Engineer: The target is bis(5'-nucleosyl)-tetraphosphatase [asymmetrical]. Its site combines glutamate-rich loops with neighboring strands and part of a helix, and our binder is a helical miniprotein of 72 residues.

Target sequence: MMMEYSAGAVIYRKRNDELEYLIIQSIINRNWGFPKGHLENNETTEQAARREVFEEVGLKPTFDFNFIEKTVYALTERKSKTVTYYLAKFVKGQKVIVQEEEVLANKWVTLKEAKKYLTEHDKMRVLTAAQNYLIQ

Starting binder: QRFSRAFIARMARKVQRSPVLARKYQKYRAVASGGGSSEEEMEEVLAELDDEERIVERALFENGVLLAAPAQ

Co-folded model of the target and the binder:
Amino acid sequence: MMMEYSAGAVIYRKRNDELEYLIIQSIINRNWGFPKGHLENNETTEQAARREVFEEVGLKPTFDFNFIEKTVYALTERKSKTVTYYLAKFVKGQKVIVQEEEVLANKWVTLKEAKKYLTEHDKMRVLTAAQNYLIQ
Amino acid sequence: QRFSRAFIARMARKVQRSPVLARKYQKYRAVASGGGSSEEEMEEVLAELDDEERIVERALFENGVLLAAPAQ
Repeated sequence: MMMEYSAGAVIYRKRNDELEYLIIQSIINRNWGFPKGHLENNETTEQAARREVFEEVGLKPTFDFNFIEKTVYALTERKSKTVTYYLAKFVKGQKVIVQEEEVLANKWVTLKEAKKYLTEHDKMRVLTAAQNYLIQ
Repeated sequence: QRFSRAFIARMARKVQRSPVLARKYQKYRAVASGGGSSEEEMEEVLAELDDEERIVERALFENGVLLAAPAQ
């Protein structure tokens, strides 16, 4: 029995001594979140995260695979859906180039600003964990 | 038509590259076609798809995209 896996990343930068995070808006349902997608072929979650970040926002950030935050949704007793989020640092000189067929908008936000965009509860939990990891 | 041809093509490619997603969409499409599914079966299939996946599957169906059968 296969579990359903997706992977993505919280992408951050430091600007004027503040941590900012990249959020993207889905063209499909207009919700805000992080770049992510299903594992393809025989990818690991790390490979999928790197691929999805590049596909959706055009970035090759520096990944910190030691930060791992998961959202798990049990569909049935024997089926679950897991999204694994890694942390990745924006690389100076790179440019956000969204996949316009999937991404309606993108924005750099602080944790405080993110609350008005990330209306899904698990997204704010993931972002808060990322910031706590970064400031410790 | 809500979504562009490029969007449909991109989503079709994602489904081709994800056997899990392809199987979920095949199940949902079969249930939506009224092929003898009970209300209980329909509820189980719907629970496996999130909001985006339901929207995407309907767009693929409306645009005549065929879903590949799983390998045996």

Analyst: All the structures and binding outcomes here are computational estimates, and none has been measured. Each mutant is compared with the parent sequence, meaning the best binder up to that point.

Engineer: What does A47->G do in the binder's third helix?

Analyst: It is computed to be neutral, so A47 stays. Alanine only grazes target L75, and glycine grazes target L75 and T76. The methyl group seems to contribute little at this edge of the interface.

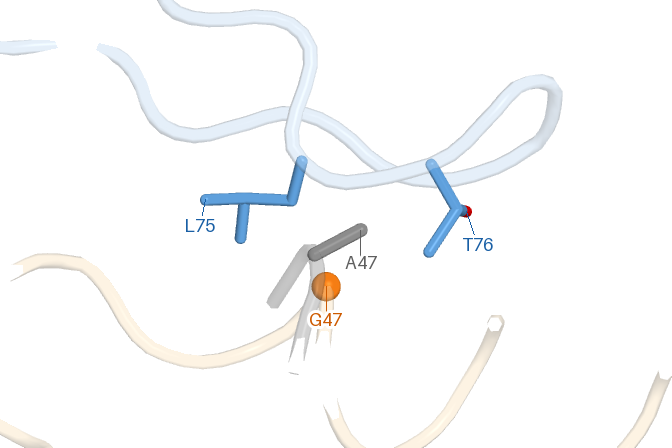
A47->G is shown near target L75 and T76, with the old side chain gray, the new one orange and target residues blue. The close-ups each come from a single predicted structure, whose polar contacts are dashed; the text counts only contacts that most of the models share.

Engineer: How about R2->I together with I55->S?

Analyst: The pair is predicted to diminish binding and is dropped. Binder R2, in the opening loop, has no lasting target contact, while I55 in helix 4 rests against target I28. The mutant cannot be placed reliably. A small polar serine plausibly covers that isoleucine poorly, but neither change is isolated.

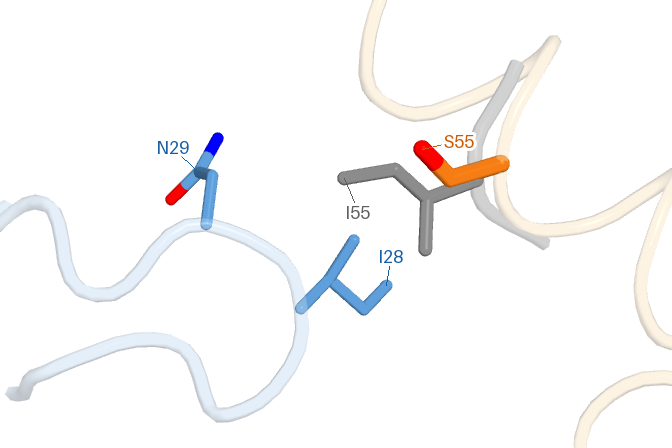
I55->S is shown with target I28 and N29.

Engineer: And S18->A with E48->W?

Analyst: That mutant is computed to be strongly unfavorable. In the parent sequence, loop residue S18 brushes target L39, and E48 in helix 3 lies against target L75 and K79, forming a salt bridge with the lysine. No dependable binding arrangement emerges afterward. Trading the charge for a bulky ring may be the cause, although S18->A could contribute.

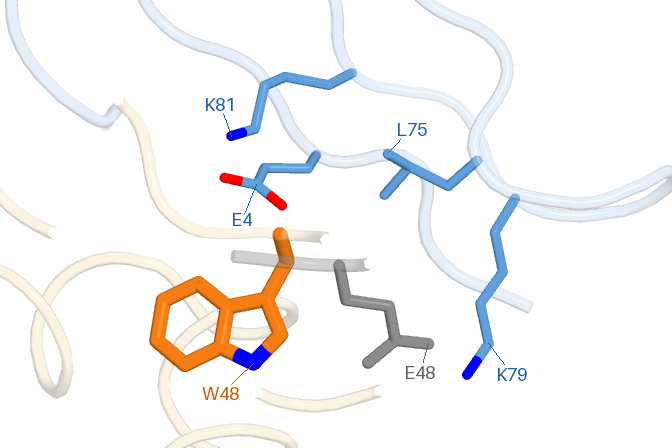
E48->W is overlaid on the parent's pose beside target E4, L75, K79 and K81.

Engineer: What happens with F7->N in helix 1?

Analyst: Predicted binding is about the same, and the parent sequence stands. Phenylalanine contacts target I27, I28 and E101, whereas asparagine hydrogen-bonds to the backbone of E101. Nearby, binder R10 gains contact with target E101, and binder K14 replaces M11 in packing against target E102. The new polar bond may roughly repay the lost hydrophobic contact.

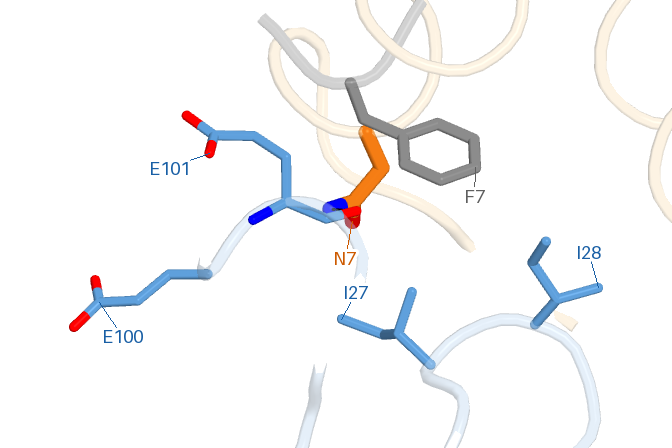
F7->N is shown with target I27, I28, E100 and E101.

Engineer: Further along that helix, what about R17->K?

Analyst: This is computed to be neutral and is not kept. Both side chains lie against target E40, and lysine adds a salt bridge to it, while binder F7 loses touch with target I27. The gain and loss may cancel.

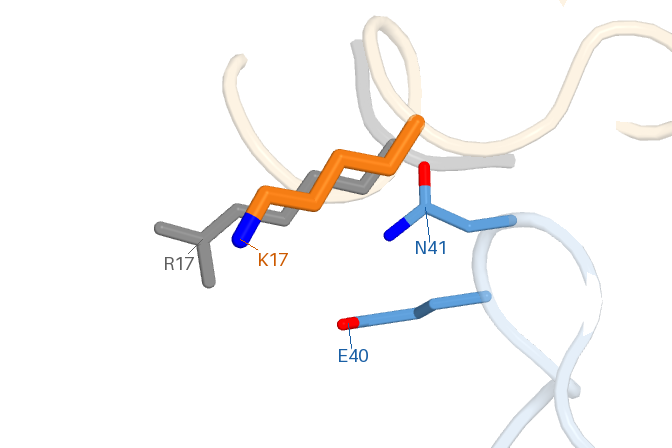
R17->K is shown with target E40 and N41.

Engineer: Suppose F7->N is combined with R10->Y.

Analyst: Together they are predicted to boost binding, and both enter the parent sequence. Binder N7 again bonds to the backbone of target E101. Binder R10 has salt bridges to target E55 and E102, while the tyrosine replacing it lies along target Q99, E101 and E102 and hydrogen-bonds to E102. Binder K14 switches its salt bridge from target E102 to E55.

Since F7->N alone is neutral, tyrosine appears to make the difference, at least alongside N7. Its ring probably gives this loop a broad surface while still offering a polar partner.

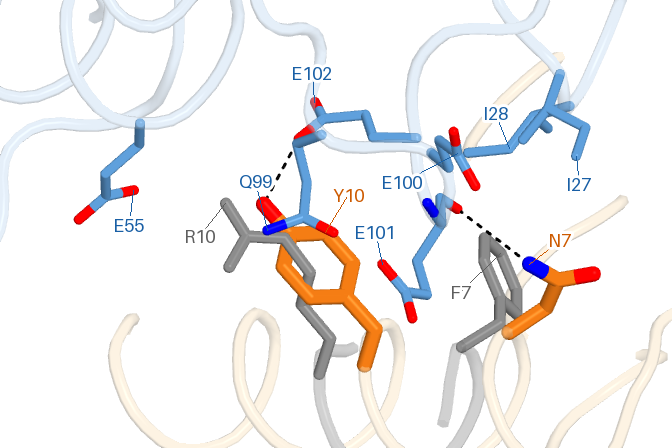
R10->Y and F7->N are shown with target I27, I28, E55 and Q99 through E102.

Engineer: What about L49->M, in the loop between helices 3 and 4?

Analyst: The change is computed to be favorable and is carried forward. Leucine has no persistent target contact, and methionine just reaches target L75. Binder K24 also stops packing against target E4 and is no longer close to the like-charged target K81. Less repulsion might help, but these small shifts do not clearly explain the gain.

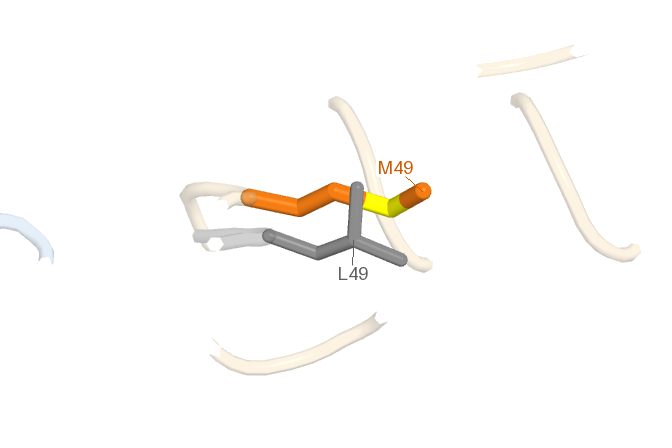
L49->M is shown with no target residue near enough to draw.

Engineer: How do P19->S, R29->H and D51->E fare together?

Analyst: They are predicted to boost binding, so all three join the parent sequence. Binder positions 19 and 29, in helix 2, make no consistent target contact before or after. In helix 4, D51 hydrogen-bonds to target N29, whereas E51 only skims target N29 and N31 in this model. The contacts leave the improvement unexplained, and no single change can take the credit.

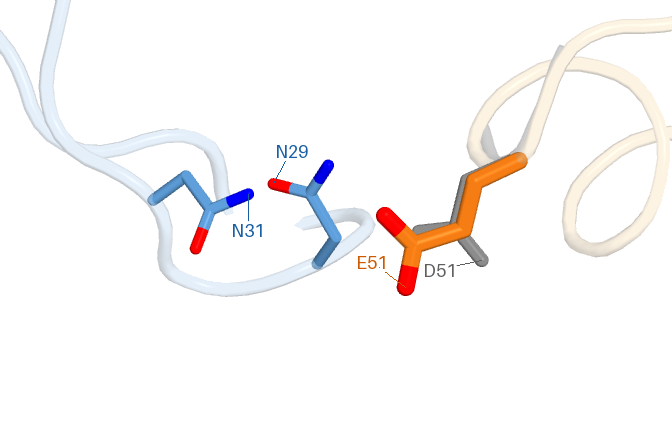
D51->E is shown with target N29 and N31.

Engineer: What does L21->F do in helix 2?

Analyst: It is computed to be unfavorable, and leucine stays. Leucine sits against target H38, and phenylalanine reaches both H38 and target E4. However, binder V20 loses contact with that E4, and binder A6 with target E101. The larger ring may shift how the binder sits, costing more than it adds.

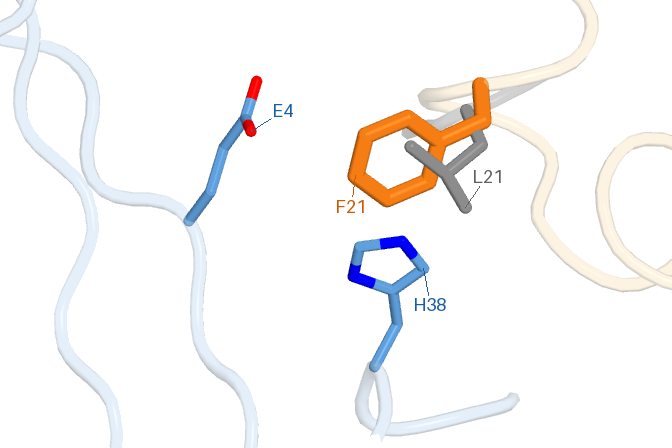
L21->F is shown with target E4 and H38.

Engineer: And F3->M in the opening loop?

Analyst: Methionine there is predicted to diminish binding. Binder F3 presses against target I28, which methionine hardly reaches. Binder M11 gains contact with target E102, while binder A6 loses target E101. A flat, rigid ring probably covers the isoleucine better than a flexible chain does, and F3 is retained.

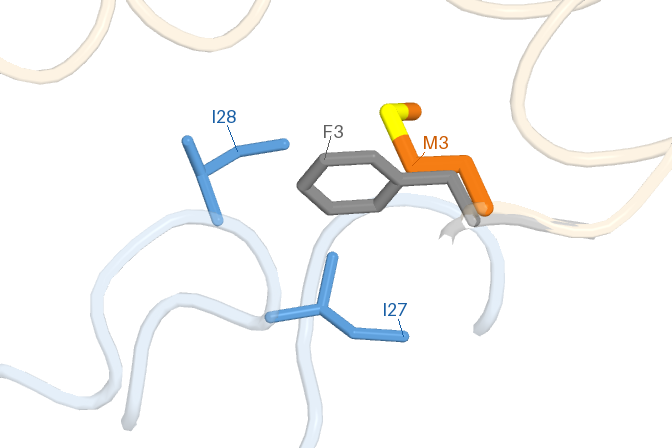
F3->M is shown with target I27 and I28.

Engineer: What is the result of K24->R in helix 2?

Analyst: It is computed to be unfavorable and is set aside. Either residue forms a salt bridge with target E4 and sits near the positive target K79. With arginine, though, binder E48 loses its salt bridge to K79, and binder E52 no longer leans on target N29. The broader charged group may disturb the surrounding network.

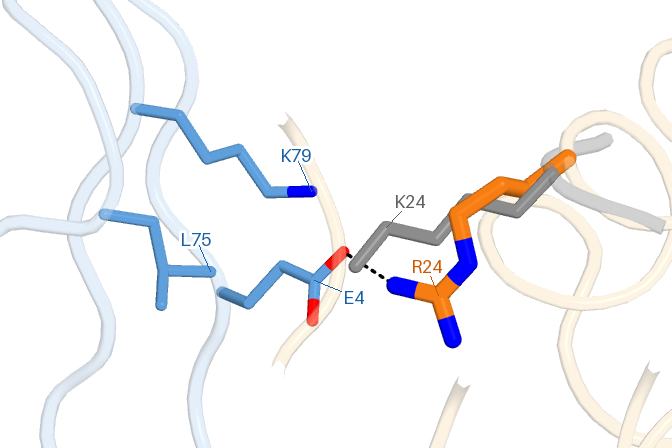
K24->R is shown with target E4, L75 and K79.

Engineer: How about E53->F in helix 4?

Analyst: That is predicted to diminish binding sharply. Binder E53 pairs with target K81, despite lying near the negative target E4, and the phenylalanine mutant has no trustworthy placement. Losing the salt bridge and putting a nonpolar ring among charges likely outweighs any relief from repulsion.

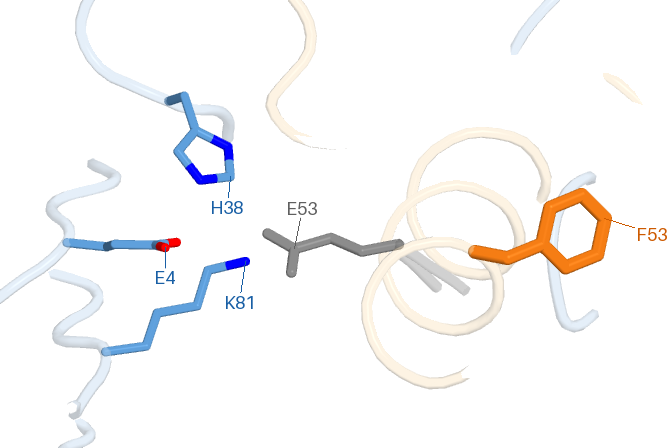
E53->F is overlaid on the parent's pose beside target E4, H38 and K81.

Engineer: What comes of M11->R, R17->N and E52->T together?

Analyst: The combination is computed to be highly unfavorable and is discarded. In the parent sequence, M11 touches target I28, R17 forms salt bridges with target E40 and E55, and E52 hydrogen-bonds to target S26 while resting on target I28 and N29. The mutant's position is uncertain. It puts a charge beside a hydrophobic residue and shortens two polar contacts' side chains, so any of the changes could be responsible.

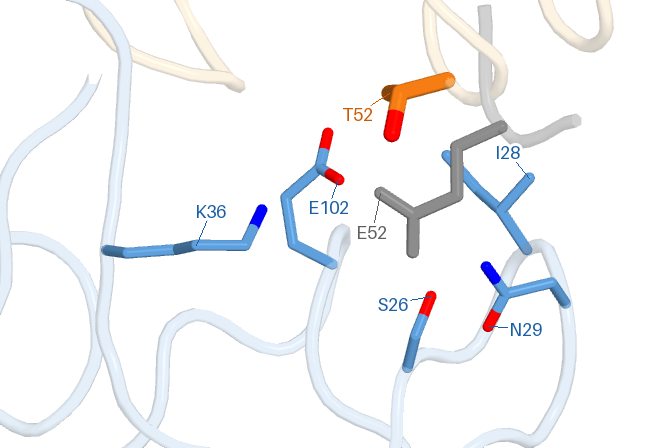
E52->T is shown with target S26, I28, N29, K36 and E102.

Engineer: And M11->F by itself, in helix 1?

Analyst: This is predicted to boost binding and becomes part of the parent sequence. Both side chains contact target I28, and binder A6 loses its contact with target E101. No new partner appears, so the inference is that the aromatic ring fits the same hydrophobic patch more snugly.

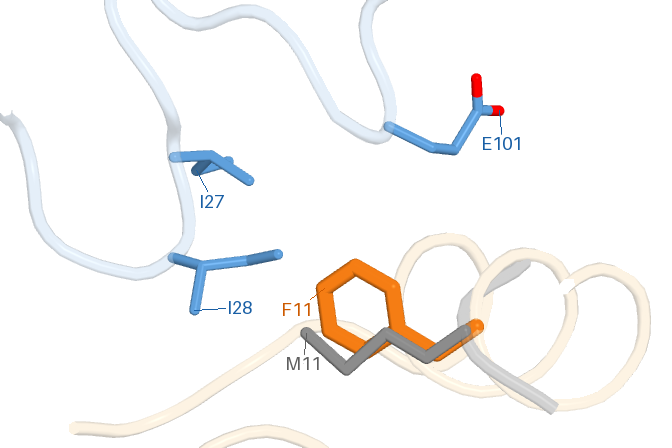
M11->F is shown with target I27, I28 and E101.

Engineer: What about A22->P with A47->G?

Analyst: The pair is computed to be very unfavorable, and both alanines stay. Binder A22 has no regular target partner, A47 only grazes target L75 and T76, and the mutant yields no reliable complex. A47->G alone is neutral in the starting binder, so suspicion falls on proline disrupting helix 2, though glycine could matter more in this background.

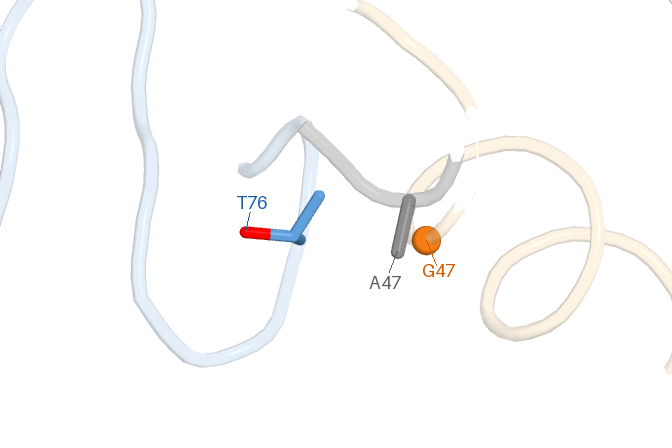
A47->G is shown with target T76.

Engineer: What does E43->R do in helix 3?

Analyst: Binding is predicted to be essentially unchanged, and the change is not adopted. Neither side chain engages the target steadily, which probably explains why reversing the charge is tolerated.

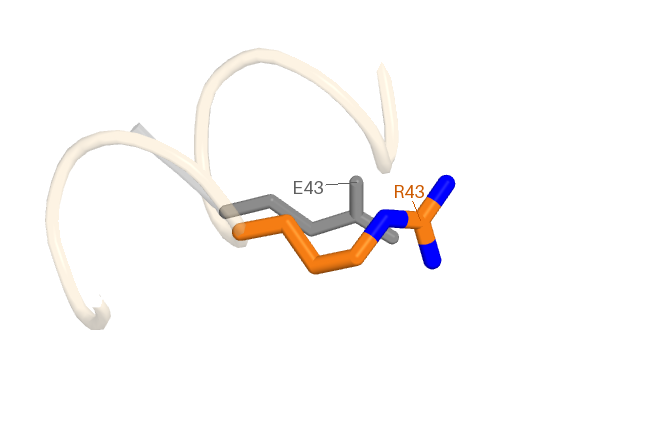
E43->R is shown with no target residue within drawing range.

Engineer: How do Y10->E, L21->E and I55->L behave together?

Analyst: They are predicted to diminish binding greatly, so none is kept. In the parent sequence, Y10 lies along target Q99, E101 and E102, L21 meets target H38, and I55 meets target I28. The new contacts cannot be assigned with confidence. Glutamate at binder position 10 would face an acidic loop, making repulsion plausible, but burying a charge at 21 or altering the branching at 55 could also hurt.

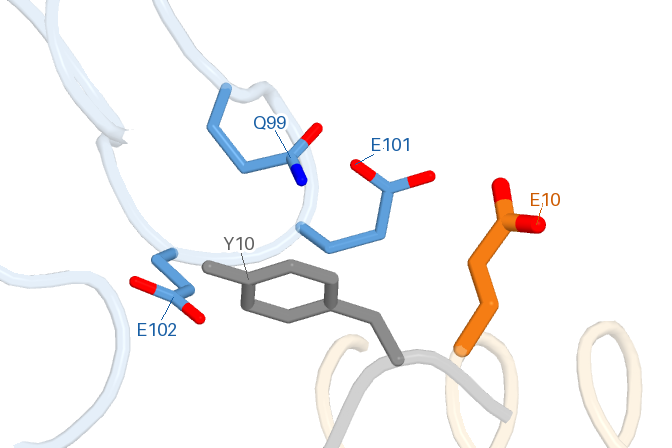
Y10->E is shown with target Q99, E101 and E102.

Engineer: And A71->R in the binder's tail?

Analyst: It is computed to be neutral, leaving the parent sequence as it is. Neither alanine nor arginine holds a contact with the target, so this position appears to lie outside the interface.

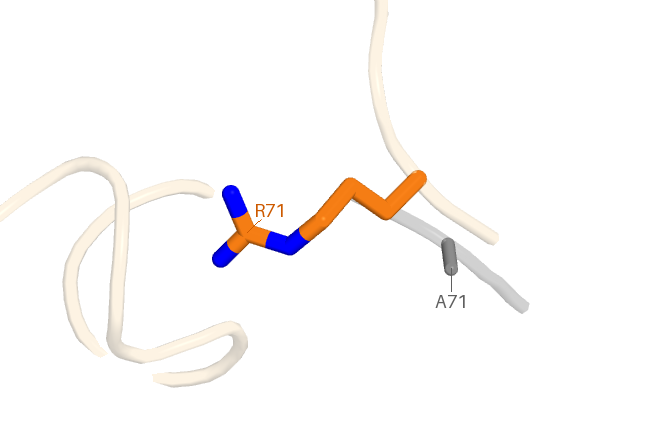
A71->R is shown with no target residue close enough to include.

Engineer: Which design comes out best overall?

Analyst: The one carrying F7->N, R10->Y, M11->F, P19->S, R29->H, L49->M and D51->E. It is predicted to bind far better than the starting binder, and its interface is modelled with confidence.

Final binder: QRFSRANIAYFARKVQRSSVLARKYQKYHAVASGGGSSEEEMEEVLAEMDEEERIVERALFENGVLLAAPAQ

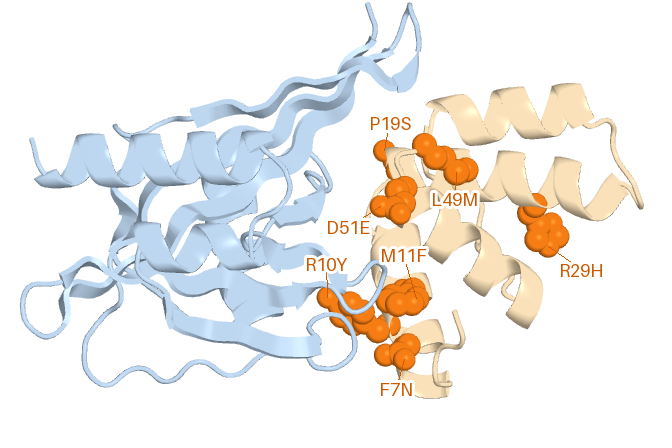
The whole final complex is shown with the target pale blue, the binder pale orange and side chains that differ from the start as orange spheres.

Engineer: So what does this target want from a binder?

Analyst: The predictions favor hydrophobic cover for target I28, supplied by binder F3, F11, I55 and V56, with phenylalanine preferred to methionine at both 3 and 11. Along the target loop from Q99 to E102, they favor binder Y10 for packing and hydrogen bonding, accompanied by N7 bonding to the backbone. Against target H38, leucine at binder position 21 does better than phenylalanine.

Polar contacts complete the modelled interface. Binder K14 pairs with target E52 and E55, binder R17 with target E40 and E55, and binder K24, preferred to arginine, with target E4. Acidic binder residues meet the target's lysines, E48 at K79 and both D50 and E53 at K81. Binder E51 and E52 hydrogen-bond to target N29 and S26, respectively.

The predictions argue against replacing binder E53 with a nonpolar ring. Less certainly, because those changes come in groups, they also discourage a bulky aromatic at 48, a negative charge at 10, polar residues facing target I28 from 11 or 55, and proline in the middle of helix 2.